The starting design was an antibody Fv set against a largely helical surface of a PIN domain-containing protein from Bacteroidales.

Target sequence: MKHYFVDTNVVIDMLADREGYADAACELFDAAGRGEVHLSICALSYSTIYYILRKYAGKENAISSLRDLTDYVSILPVDAEVIRKALYSEFSDYEDAIQHYAALQDASVEGIITRNIKDYEAVI

Starting design: VH: QVQLQQSGPRLVRPSQTLSLTCAISGDSVSNLMIAWSWIRQSPSRGLEWLGRTYLRSQWQNEYAVSVKSRITVNPDTSRNQFTLQLNSVTPEDTALYYCARSLKIGVPAAFKYWGQGTLVTVSS VL: QSALTQPASVSGSPGQSITISCTGTSSNDLSKVSVTWYQQHPDKAPKVLLYYDNKRSSGVSSRFSGSKSGNTASLTISGLQAEDQADYHCSSLSSSEGVVFGGGTKLTVL

Antibody residues are marked HC (heavy chain) or LC (light chain) and numbered sequentially along each chain, while unmarked residues belong to the target. In CDR-H1, HC L32 and HC M33 lay against a patch that included F29, D30 and Y72. CDR-H3 reached across L15, D17, S65 and D68, and the light chain sat mainly by Y56 and A57. All structures and outcomes described here were computed, and none was measured. Each variant was built on the best design so far, called the template, and compared with it.

The first variant combined HC V107S with LC K32D. The valine had rested on Y56 and A57 and shared a backbone hydrogen bond with L15, while the lysine had grazed the stretch around R54 and K55. Computed binding went up, and this became the template. Both new residues made only faint contacts, but HC G106 gained a hydrogen bond to N61, and LC K55 met Y56 as LC S34 let go of it. An acid may suit this basic neighborhood better than lysine, though neither substitution was tested alone.

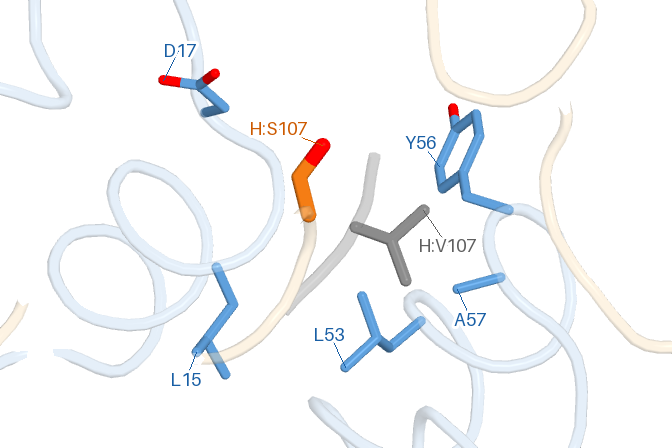
HC V107S near L15, Y56 and A57, with the old side chain gray, the new one orange and target residues blue. Here and below, any dashes link polar atoms that lie close in one sampled model; a bond that most other predictions lack is treated as absent in the text.

Next came HC L32I and LC L93V. HC L32 had lain against G33, R34 and Y72, with backbone hydrogen bonds to D30 and Y72, whereas LC L93 had only brushed N61. The pair was predicted to be severely damaging. No reliable bound arrangement emerged, so there were no contacts to explain the loss.

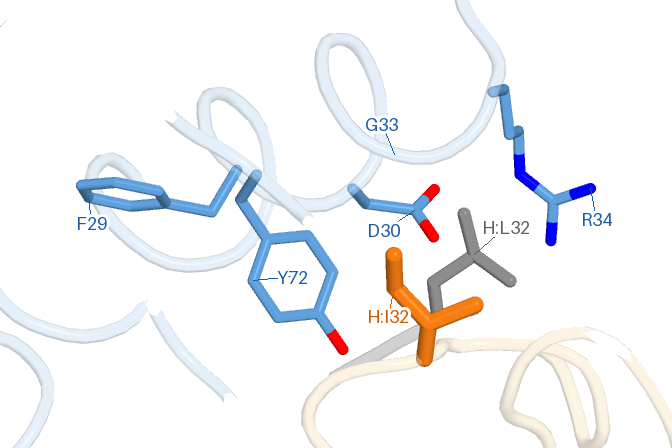
HC L32I beside D30, G33, R34 and Y72.

HC G106N was paired with LC Y51H. The glycine backbone had hydrogen-bonded to N61 and S65, and the framework tyrosine had leaned on D17 and bonded to its backbone. Computed binding fell steeply, and the antibody could not be placed with confidence. A side chain may not fit where the glycine approached the target, but losing the tyrosine could also have mattered.

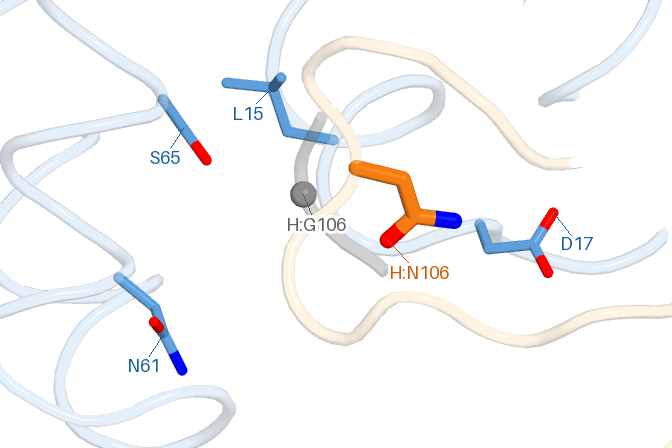
HC G106N with L15, D17, N61 and S65.

HC R56L and HC L103I replaced an arginine that formed salt bridges with D68 and D71 and a leucine that touched D17. Computed binding went down. The isoleucine kept D17 and added C26, but HC L56 hardly reached the target. Removing a positive charge from beside two acids was the likelier cause.

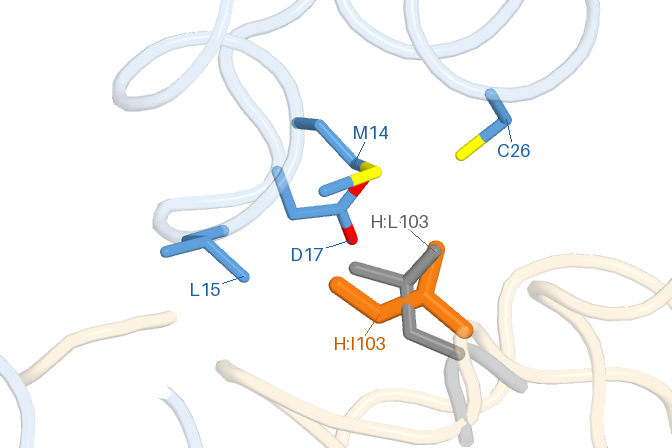
HC L103I among M14, L15, D17 and C26.

HC G106V and LC Y51N returned to the glycine bonded to N61 and S65 and the tyrosine on D17. This combination was predicted to be highly damaging. The valine pressed against L15 without the glycine's hydrogen bonds, the asparagine found no lasting contact, and CDR-H1 lost contacts with D30 and R34. Either substitution could have been responsible, since both removed hydrogen bonds.

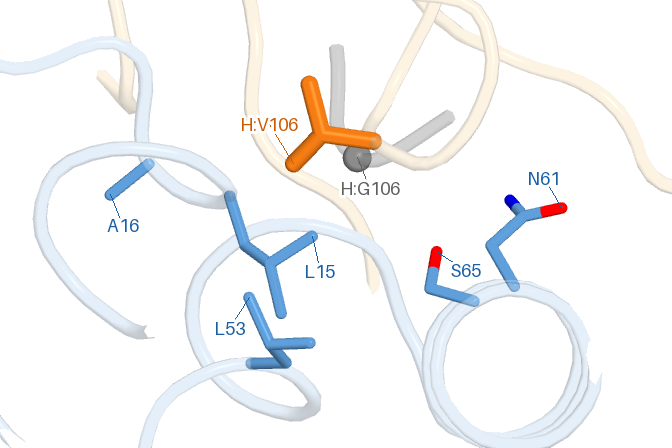
HC G106V near L15, N61 and S65.

Another variant carried HC R56K and HC A110I. The arginine had paired with D68 and D71, and the alanine had had no stable partner. The change was predicted to be advantageous, and both substitutions entered the template. Lysine retained the D68 salt bridge, isoleucine lightly touched D17, and HC S107 now hydrogen-bonded to the L15 backbone, although some light-chain contacts were lost. Set beside the earlier leucine, this suggested that a positive charge at HC position 56 mattered more than arginine itself.

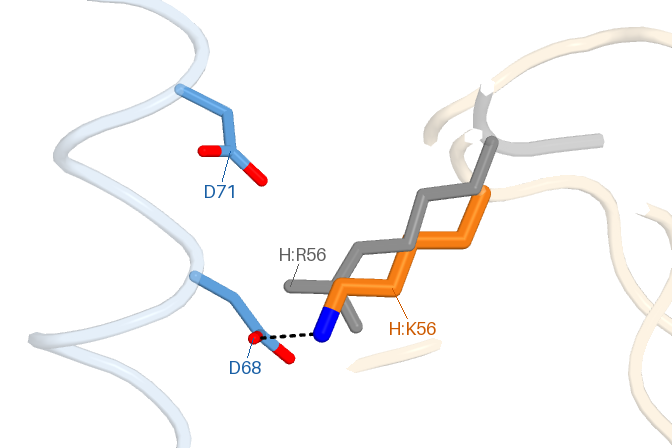
HC R56K with D68 and D71.

HC L32V and LC L93Y altered one leucine lying on G33 and Y72 and another now resting on N61. Computed binding dropped sharply. The valine lost G33, the tyrosine made no steady contact, and the antibody shifted, giving up a salt bridge between HC R101 and D23. Valine and the earlier isoleucine both branch close to the backbone, which may fit poorly at HC position 32, but LC L93 had been replaced both times too.

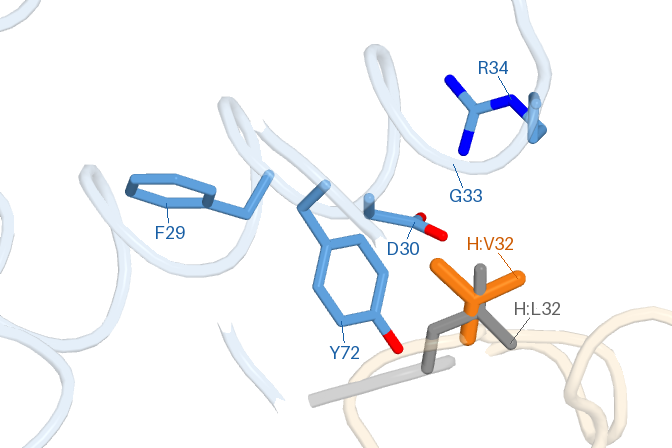
HC L32V beside D30, G33 and Y72.

HC I105M came with LC S34T. The isoleucine had nestled against L15, S65 and D68, and in this template the serine was again hydrogen-bonded to the Y56 backbone. The pair was predicted to be tolerated, without gain, so the template stayed. Methionine kept the same neighbors and added Y72, while threonine reproduced the serine's bonds. Each probably preserved the relevant chemistry, a nonpolar side chain in one case and a hydroxyl in the other.

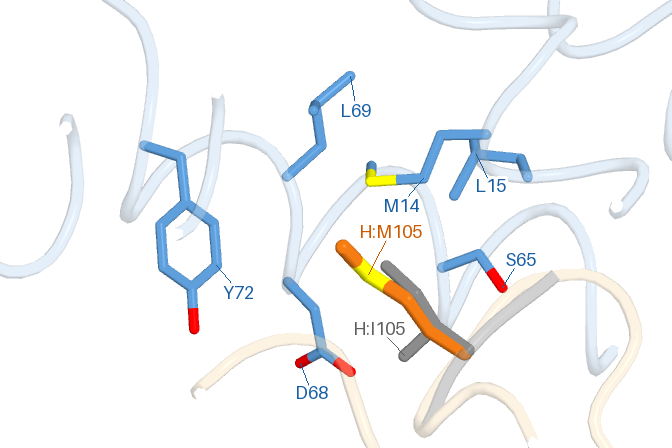
HC I105M among L15, S65, D68 and Y72.

HC N31G and LC S34V changed an asparagine resting on D30 and the same serine at Y56. Computed binding declined. Glycine scarcely met D30, and valine kept the backbone bond to Y56 but had no hydroxyl for the side-chain bond. Heavy-chain links to R34 and D23 also disappeared, so the cost may have been spread over several polar contacts.

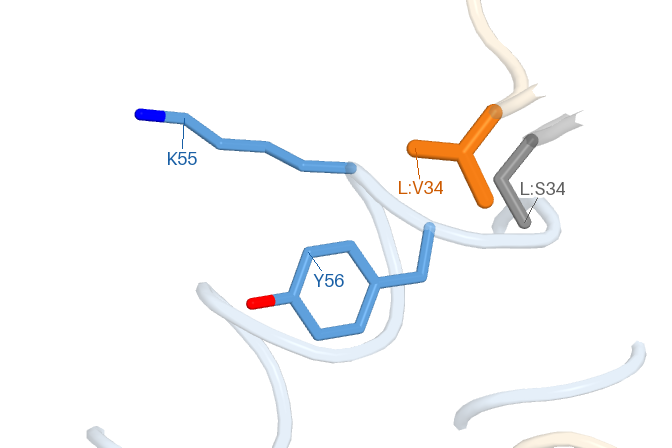
LC S34V next to K55 and Y56.

Within CDR-H3, HC L103S and HC G106T replaced the leucine on L15 and D17 and the glycine bonded to S65. The predicted damage was large. Serine had no steady contact, and threonine only skimmed the surface without the S65 bond. Every replacement of HC G106 had now accompanied a steep fall, consistent with a need for glycine, although each had come with a second substitution.

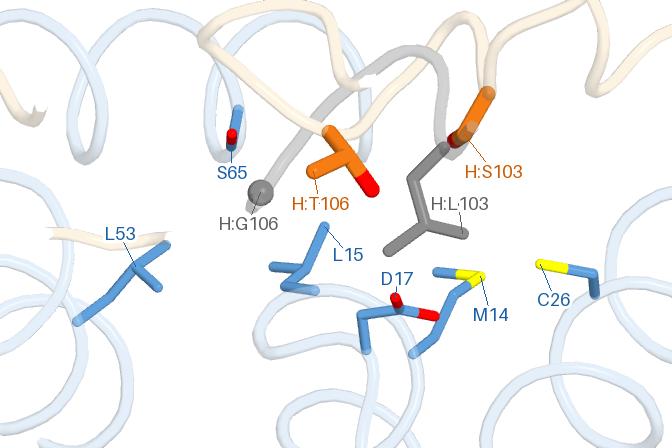
HC G106T and HC L103S with M14, L15, D17 and S65.

HC N31V was combined with HC S107E. The asparagine had touched D30, and the serine had bonded to the L15 backbone through both its own backbone and its hydroxyl. Computed binding went down markedly. Valine still touched D30, but glutamate kept only the backbone bond, and links to R34 and D23 were lost elsewhere. A long, charged side chain may have been hard to accommodate beside the nonpolar L15.

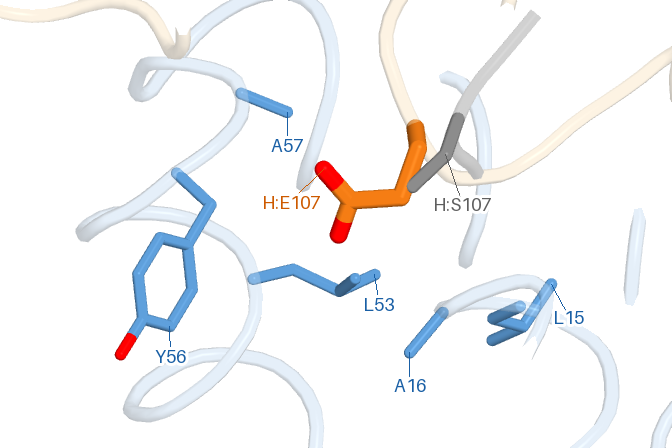
HC S107E near L15, A16, Y56 and A57.

Two lysines were exchanged in HC K104R and HC K112R. The first had hydrogen-bonded to Y72, and the second had formed salt bridges with D17 and E19. Computed binding rose, and both arginines were carried forward. HC R104 kept the Y72 bond and added a salt bridge to D68, HC R112 held both of its acidic partners, and HC L103 gained contact with M14. Arginine's broad charged group can engage several partners at once, which plausibly helped, though the two contributions were not separated.

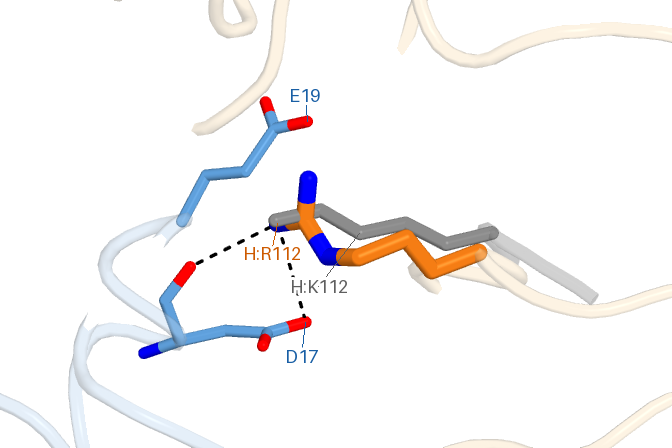
HC K112R with D17 and E19.

HC M33L and HC A35R followed. The methionine had sat among M14, C26, F29 and Y72, while the alanine had made no consistent contact. This variant was predicted to be damaging. Leucine kept all those neighbors and added D30, and arginine found no partner, so the contacts offered no clear explanation. Flexible methionine may have fitted better, or the bulky arginine may have disturbed the antibody's own loops.

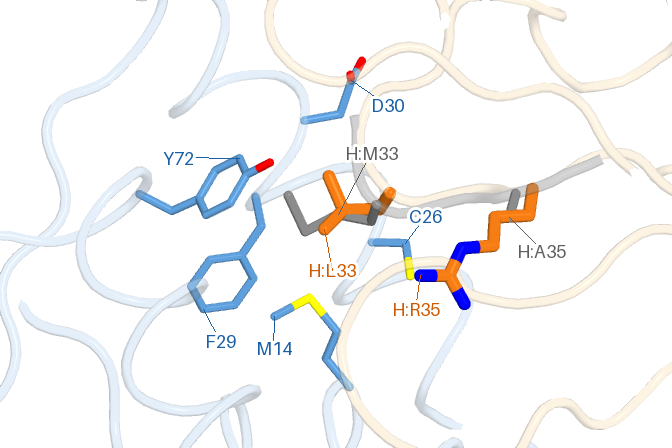
HC M33L and HC A35R with M14, C26, F29 and Y72.

HC N31Y and HC R104E replaced the asparagine on D30 and the arginine linking D68 and Y72. Computed binding fell far below the template's. The tyrosine made additional contacts with C26 and E27, but the glutamate lost both of the arginine's interactions and put a negative charge near D68. That repulsion probably outweighed anything the tyrosine offered.

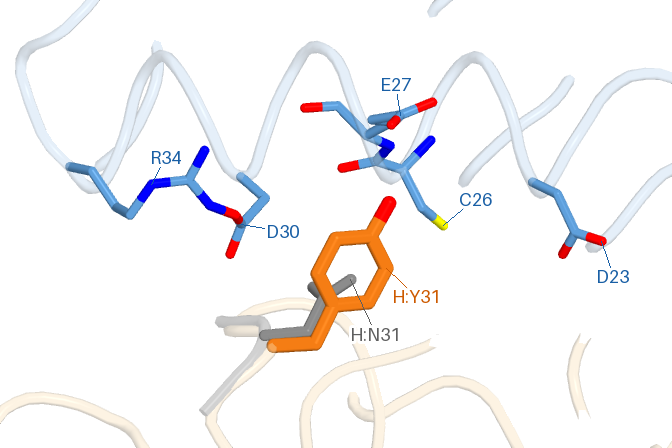
HC N31Y near C26, E27 and D30.

HC L32E and LC S34D introduced acids in place of the leucine on G33 and Y72 and a serine that by now only grazed Y56. Computed binding was about unchanged, and the template was retained. Glutamate preserved the leucine's contacts and hydrogen-bonded to Y72, perhaps offsetting its closeness to the acidic D30, while aspartate settled against A57. Leucine itself was therefore not essential at HC position 32.

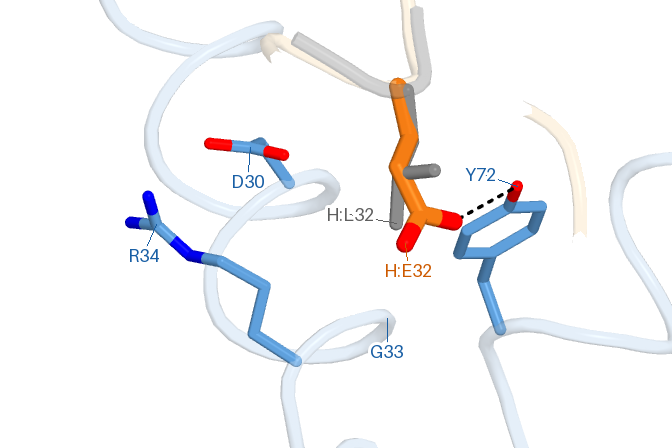
HC L32E beside D30, G33, R34 and Y72.

HC I105L and HC S107N changed the isoleucine on L15, S65 and D68 and a serine that, in this template, only brushed L15. They were predicted to be tolerated but brought no advantage and were not kept. Leucine covered the same residues and asparagine made only glancing contacts, which probably left the interface much as it was.

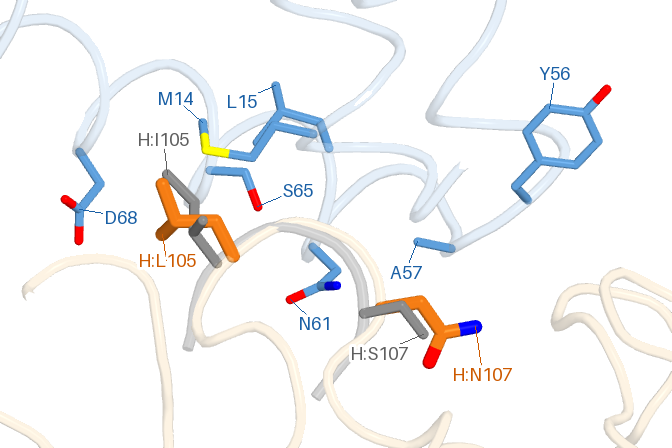
HC I105L and HC S107N with L15, Y56, N61, S65 and D68.

The best design overall was the template carrying HC R56K, HC K104R, HC V107S, HC A110I, HC K112R and LC K32D. Its computed binding was far above that of the start, and its interface was predicted with confidence.

Final design: VH: QVQLQQSGPRLVRPSQTLSLTCAISGDSVSNLMIAWSWIRQSPSRGLEWLGRTYLKSQWQNEYAVSVKSRITVNPDTSRNQFTLQLNSVTPEDTALYYCARSLRIGSPAIFRYWGQGTLVTVSS VL: QSALTQPASVSGSPGQSITISCTGTSSNDLSDVSVTWYQQHPDKAPKVLLYYDNKRSSGVSSRFSGSKSGNTASLTISGLQAEDQADYHCSSLSSSEGVVFGGGTKLTVL

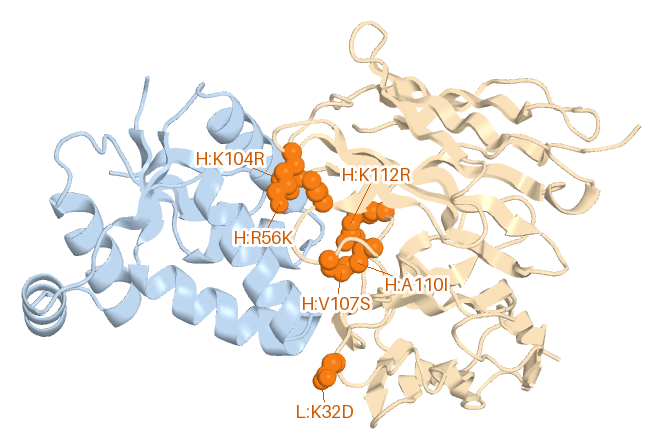
The final complex, with the target pale blue, the antibody pale orange and side chains that differ from the start as orange spheres.

Against this target, the predictions favored positive side chains facing the acidic residues: HC K56 and HC R104 at D68, HC R101 at D23, and HC R112 at D17 and E19. They also favored nonpolar packing, with HC M33 in the patch formed by M14, C26, F29 and Y72, HC L103 by M14, and isoleucine, leucine or methionine at HC position 105 against L15. Glycine was preferred at HC position 106, bonded to S65, along with asparagine at HC position 31 and a small, neutral polar residue at HC position 107. HC position 32 accepted leucine or glutamate, both of which reached G33 and Y72. The light chain contributed through LC Y52 at A16 and Y56, and through LC S57 and LC S58 at E19.

The predictions disfavored variants that removed or reversed a positive charge near D68, replaced HC G106, put glutamate at HC position 107, or combined valine or isoleucine at HC position 32 with the loss of LC L93. Because the substitutions always came in pairs, these preferences for individual positions remain inferences.